Client: The target is a HEAT repeat domain-containing protein from a Candidatus Rokubacteria bacterium, with this sequence: MGAITTGSMATSTLAGFGDAALDRVLEVFNSGENIARHSACGVLSEMLDEKNAAKVSNPVSRRKIKDALIRAAGDQSRFLRLGGIEGLAKLGDRDVIPLIRNLATSDPAKQVRDAADEALKKLR

The starting minibinder is: EEEIFDFFTEEERKDYDTFVRLILALVIFIELYKSIKDPERKKELKKQIPRLFRLVIRAAKKILRRRR

Predicted structure:
């Protein structure tokens, strides 16, 4: 979690558009440079926050977000893996527990292992 | 592997993260403005885009100032 900044306010507003912005955010996540992909991942995760969840409640939209977060959790960039773990914990689908457990035990980065441990507590 | 954030100090990371988030929002808001038909949503985007542009400029100046 970062401090509240003008950047965080902008991406929070973007997350608040929900379904209207989803495909564009996914486009950046799928094809952008890693720094932009990390920011897009944060937007996807924030769309799952309680205040925004109704705006992406469509099952297709939630599946798109879940699939992107799973891809982030397997990314070569540890920052994307951290973002994916955080978002999957917010999503709350228990079927990702085996994925998160594997990250907790086997990820080469301690930061990712610790984040996965925290996510498991939230999902159980 | 190479992480872009590994090349920056903590303070630099925060400034670049802010800048990237503002650019992301600006680009997507412009695209939404072109595609959305709802007059109320379109009016809101019309208000937000110039504000966002000014924030992008401010964030860029902060990064450049750090390199002086």
């Amino acid at each position: 979690m970062g401090a509240i900044t003008t950047g965080s306010m902008a991406t929070s507003t973007l997350a608040g558009f929900g379904d209207a912005a989803l495909d564009r955010v996914l486009e950046v996540f799928n094809s952008g440079e890693n720094i932009a992909r990390h920011s897009a991942c944060g937007v996807l995760s924030e769309m799952l926050d309680e205040k925004n969840a109704a705006k992406v409640s469509n099952p297709v939209s939630r599946r798109k977000i879940k699939d992107a977060l799973i891809r982030a959790a397997g990314d070569q960039s540890r920052f994307l893996r951290l973002g994916g773990i955080e978002g999957l914990a917010k999503l709350g689908d228990r079927d990702v527990i085996p994925l998160i457990r594997n990250l907790a035990t086997s990820d080469p980065a301690k930061q990712v292992r610790d984040a996965a441990d925290e996510a498991l507590k939230k999902l159980r | 592997e190479e992480e872009i954030f590994d090349f920056f100090t903590e303070e630099e990371r925060k400034d670049y993260d802010t800048f990237v988030r503002l650019i992301l929002a600006l680009v997507i808001f412009i695209e939404l403005y072109k595609s959305i038909k709802d007059p109320e949503r379109k009016k809101e985007l019309k208000k937000q885009i110039p504000r966002l542009f000014r924030l992008v400029i401010r964030a860029a100046k902060k990064i450049l100032r750090r390199r002086r």

Consultant: Everything I say about structure and binding comes from computed predictions, not from measurements.

Client: What does E3→P do in the binder?

Consultant: It leaves predicted binding about the same. The starting design has no reliable placement on the target, and proline in this N-terminal loop makes no lasting contact. Proline restricts the backbone, but that brings no evident benefit here, so the starting design remains the parent sequence.

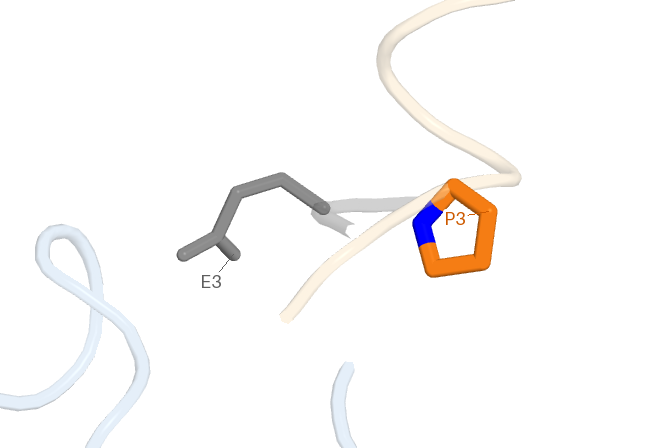
E3→P, with the old binder overlaid on the new pose and no target residue near enough to draw; close-ups show the old side chain in gray, the new in orange and target residues in blue. Here and below, any dashes link polar atoms that lie close in one sampled model; the description keeps to bonds found in a majority of the models.

Client: And E1→D, at the tip of that loop?

Consultant: Predicted affinity is essentially unchanged. Aspartate keeps the negative charge on a shorter side chain and only grazes the target's N34, which seems too little to anchor anything. We keep E1.

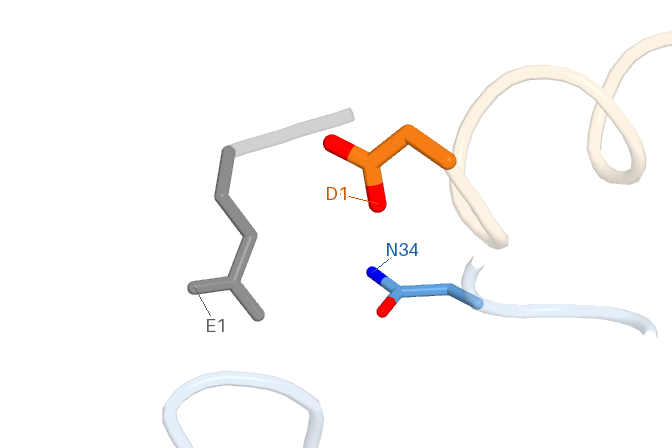
E1→D near target N34, with the old binder overlaid on the new pose.

Client: Moving into the binder's first helix, what about V20→M?

Consultant: The model sees neither gain nor loss. Methionine is longer and more flexible than valine, but the binder's placement is uncertain with either, so I have no contacts to compare. V20 stays.

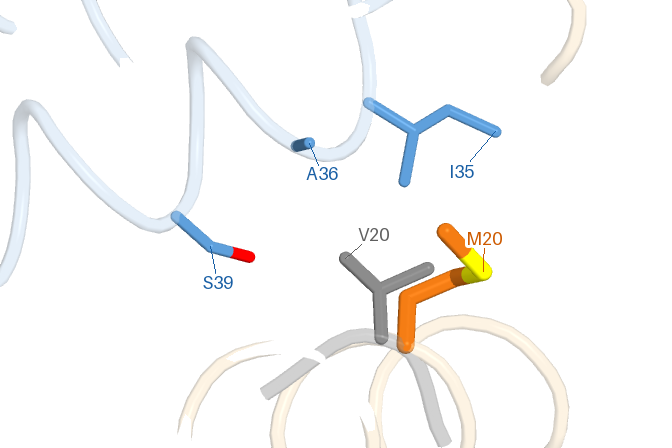
V20→M with target I35, A36 and S39.

Client: How does F5→Y fare?

Consultant: It is about as likely to bind, by the model. The change adds a hydroxyl to an aromatic ring in the N-terminal loop, yet no dependable binding arrangement emerges, and it is not adopted.

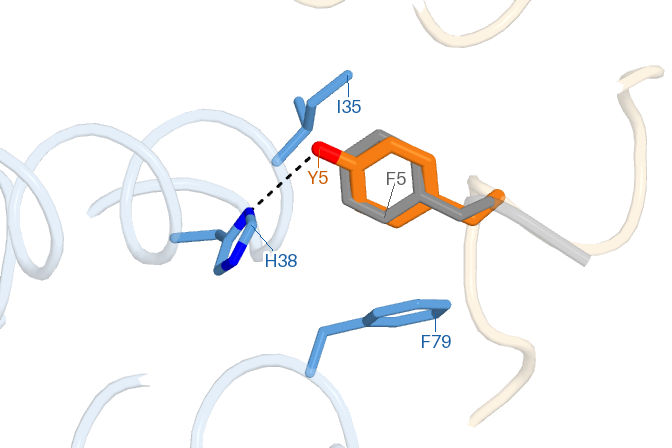
F5→Y with target I35, H38 and F79.

Client: What happens with R21→Y?

Consultant: That is predicted to impair binding. A flexible, positively charged side chain in the first helix gives way to a neutral ring. Neither version docks convincingly, so I cannot trace the loss to a particular contact. The arginine remains.

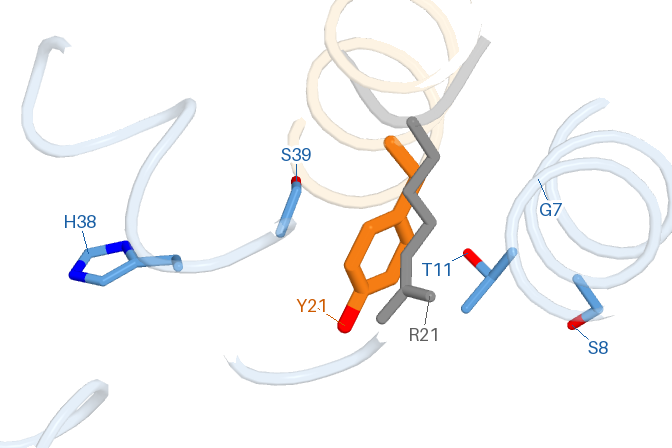
R21→Y with target G7, S8, T11, H38 and S39.

Client: Suppose we reverse a charge with D17→K.

Consultant: Predicted binding hardly moves. With either charge at this first-helix position, the model cannot settle where the binder sits, so this says little about which is preferable. The parent sequence keeps D17.

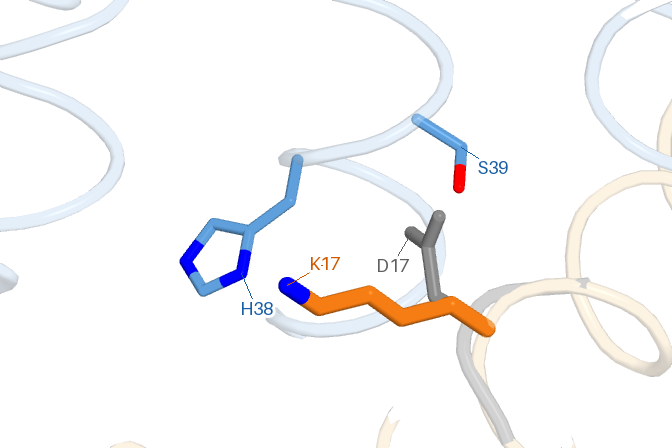
D17→K with target H38 and S39.

Client: And E31→T, farther along that helix?

Consultant: The prediction comes out level with the parent sequence. Trading the acid for a short, neutral side chain leaves the placement unresolved, and we keep the glutamate.

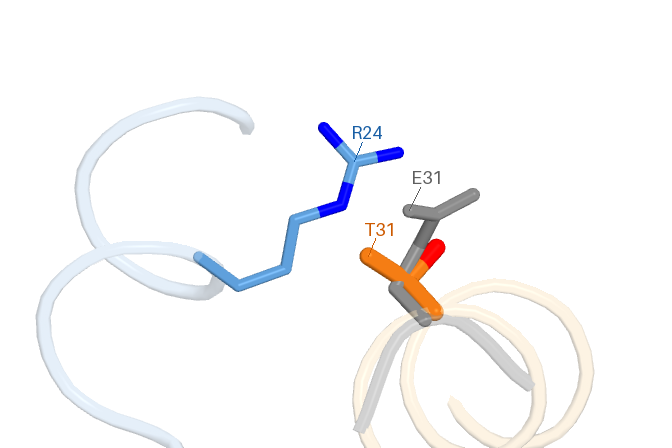
E31→T with target R24.

Client: In the second helix, what does R41→I give?

Consultant: No appreciable difference in predicted affinity. Isoleucine offers a hydrophobic surface in place of a charge, but there is still no trustworthy interface to examine. The change is set aside.

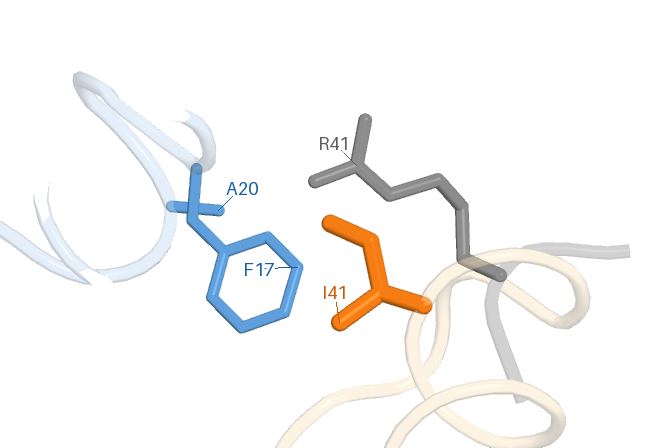
R41→I with target F17 and A20.

Client: What about I28→W?

Consultant: It is a poorer predicted binder. Tryptophan adds considerable bulk to the first helix and may be hard to accommodate, though that is a guess, since neither version has a reliable pose. I28 stays.

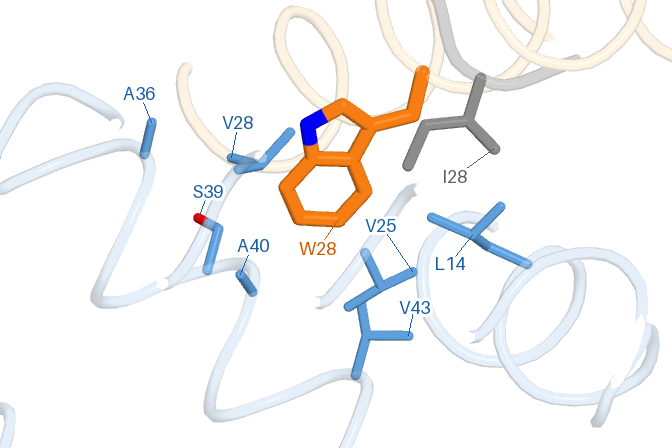
I28→W with target L14, V25, V28, A40 and V43.

Client: How does the step to L52→F turn out?

Consultant: It is predicted to improve binding. Where the leucine version has no settled placement, the binder now takes up a defined one, with F52 in its second helix lying against M9, A10 and T13 of a target helix. I infer that the broad, flat ring covers the nonpolar parts of these residues well enough to anchor the binder. This becomes the parent sequence.

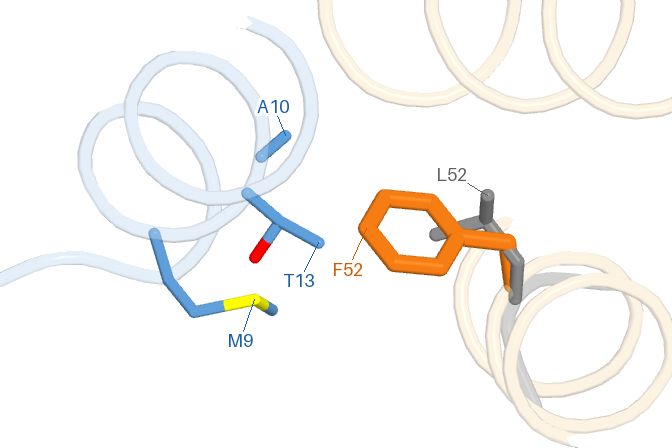
L52→F with target M9, A10 and T13.

Client: With F52 in place, what does E2→L do?

Consultant: Predicted affinity increases. In the parent sequence, E2 hydrogen-bonds to target S77 and rests against S77 and F79, whereas L2 holds no persistent contact. The neighboring binder residue E3 now makes the bond to S77 and touches F79. Binder R21 also gains a hydrogen bond to the backbone of target G7, while binder L32 loses contact with target A20.

The benefit therefore looks indirect: removing one glutamate may let the loop present the next one more favorably. L2 is carried forward with F52.

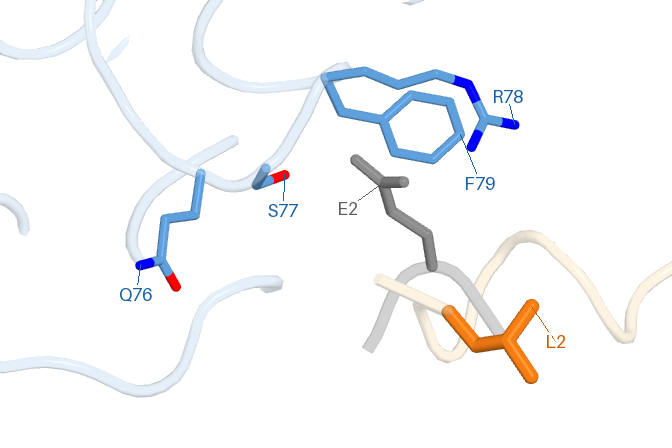
E2→L with target Q76, S77, R78 and F79.

Client: What is the outcome of L24→Y?

Consultant: A large predicted loss. L24, in the first helix, nestles among the target's L14, V28, S39 and A40, and with tyrosine the binder no longer has a dependable pose at all. That mostly nonpolar pocket probably lacks room for the ring, and burying a hydroxyl could add to the cost. We retain leucine.

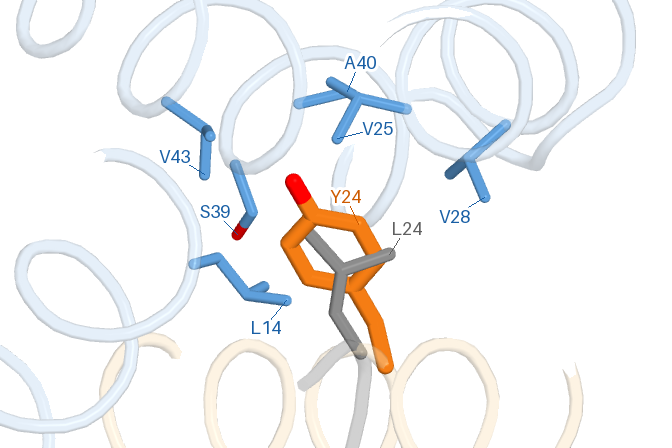
L24→Y with target L14, V28, S39 and A40.

Client: Back at position 21, what about R21→Q?

Consultant: The binder is less likely to bind, by the model. Arginine lies against target G7 and hydrogen-bonds to its backbone and to T11. Glutamine still touches G7 but makes neither bond. Elsewhere, binder F52 loses target M9, while binder R13 picks up target F79.

Since tyrosine also does worse here, arginine's combination of reach, charge and hydrogen-bond donors seems to matter. It stays in the parent sequence.

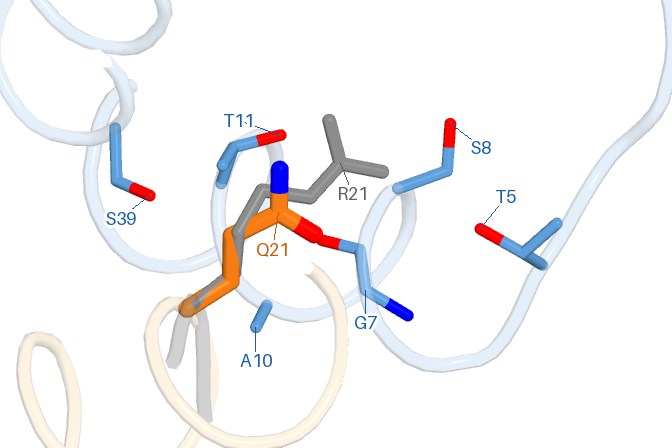
R21→Q with target G7, S8, A10 and T11.

Client: And T18→A, about a helical turn earlier?

Consultant: That makes a better predicted binder. Threonine sits against target T6 and G7, while alanine only brushes G7. New contacts appear elsewhere: binder F5 meets target H38, and binder D6 and R13 meet target F79. In exchange, binder R21 gives up its bond to the G7 backbone, and binder L22 and L24 lose target A10 and L14, respectively.

My reading is that the smaller side chain lets the binder reseat, favoring its N-terminal region. Alanine's preference for helices may help too. A18 joins L2 and F52 in the parent sequence.

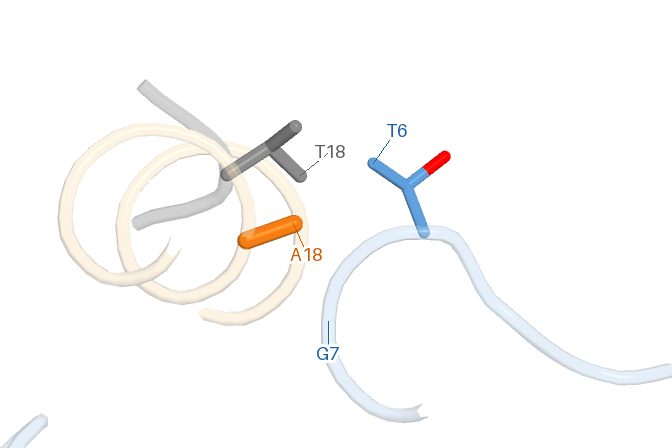
T18→A with target T6 and G7.

Client: What comes of R41→E?

Consultant: Predicted binding is much as before. R41 hydrogen-bonds to the backbone of target G16 and leans on F17, whereas glutamate loses the bond and scarcely reaches F17. Those contacts apparently contribute little, although the structure alone would not tell you so. With nothing gained, R41 remains.

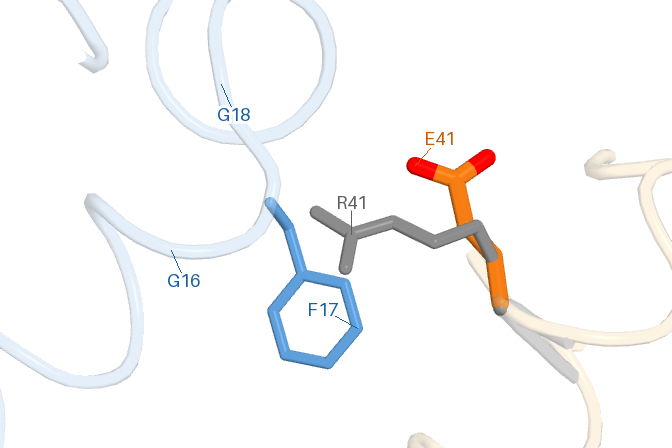
R41→E with target G16, F17 and G18.

Client: And F52→W?

Consultant: Predicted affinity decreases sharply. Tryptophan touches the same target residues as phenylalanine, M9, A10 and T13, but binder R21 loses its hydrogen bond to target T11 and binder Q48 loses contact with target F17. The larger ring may push the binder out of alignment, though these differences do not fully explain so large a drop. F52 is kept.

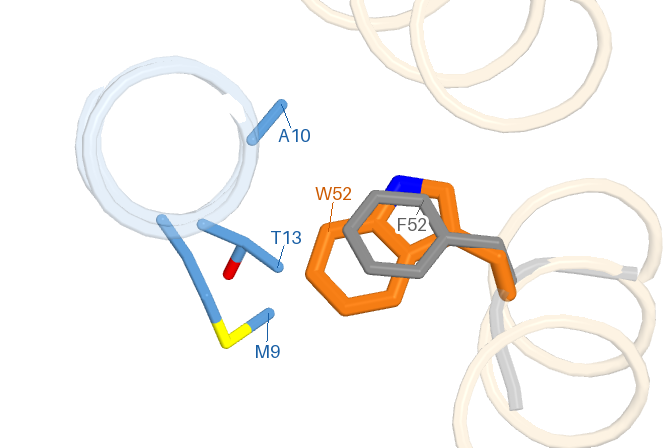
F52→W with target M9, A10 and T13.

Client: Which design comes out best overall?

Consultant: The one carrying E2→L + T18→A + L52→F. It is a far better predicted binder than the start, with a confidently modelled interface. Its sequence is: ELEIFDFFTEEERKDYDAFVRLILALVIFIELYKSIKDPERKKELKKQIPRFFRLVIRAAKKILRRRR

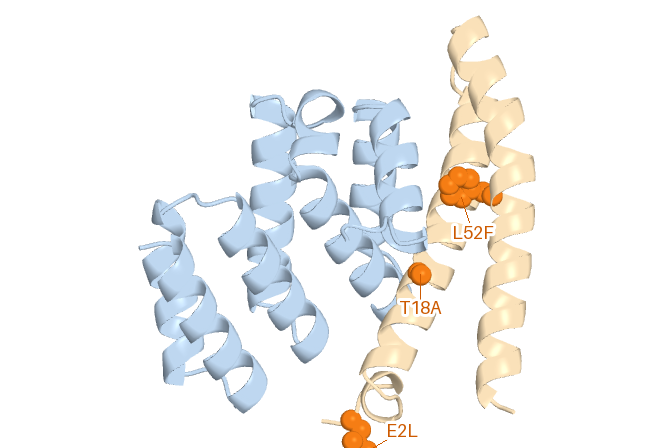
The whole final complex, with the target pale blue, the binder pale orange and side chains that differ from the start as orange spheres.

Client: So what does this target want from a binder?

Consultant: The predictions favor a closely fitted hydrophobic core across the target's helices. From the binder's first helix, L24 contacts target V28 and A40, I28 contacts L14, R24 and V25, and F29 and L32 meet F17. From the second, F52 covers target M9, A10 and T13, with L55 also on M9 and L45 and Q48 on F17. Size appears decisive at binder position 52, where phenylalanine does better than both leucine and tryptophan.

Around that core, the model favors arginine at binder position 21, which in the final design hydrogen-bonds to target T11 and forms a salt bridge with E46. A small residue suits position 18, facing target G7.

The binder's N-terminal loop engages another patch: E3 hydrogen-bonds to target S77 and the R78 backbone, D6 forms a salt bridge with R78, and F5 lies against H38 and F79. Binder D17 adds a hydrogen bond to target S39. These contacts suggest keeping the acids and the ring, but their individual worth is uncertain, because D6 is never changed and the others are changed only before the binder has a settled pose. Leucine is preferred to glutamate at position 2, seemingly through its effect on the loop, while position 41 tolerates either charge.

Above all, the predictions favor keeping R21 and avoiding oversized rings in the core: tyrosine at 24, tryptophan at 52 and, on weaker structural evidence, tryptophan at 28.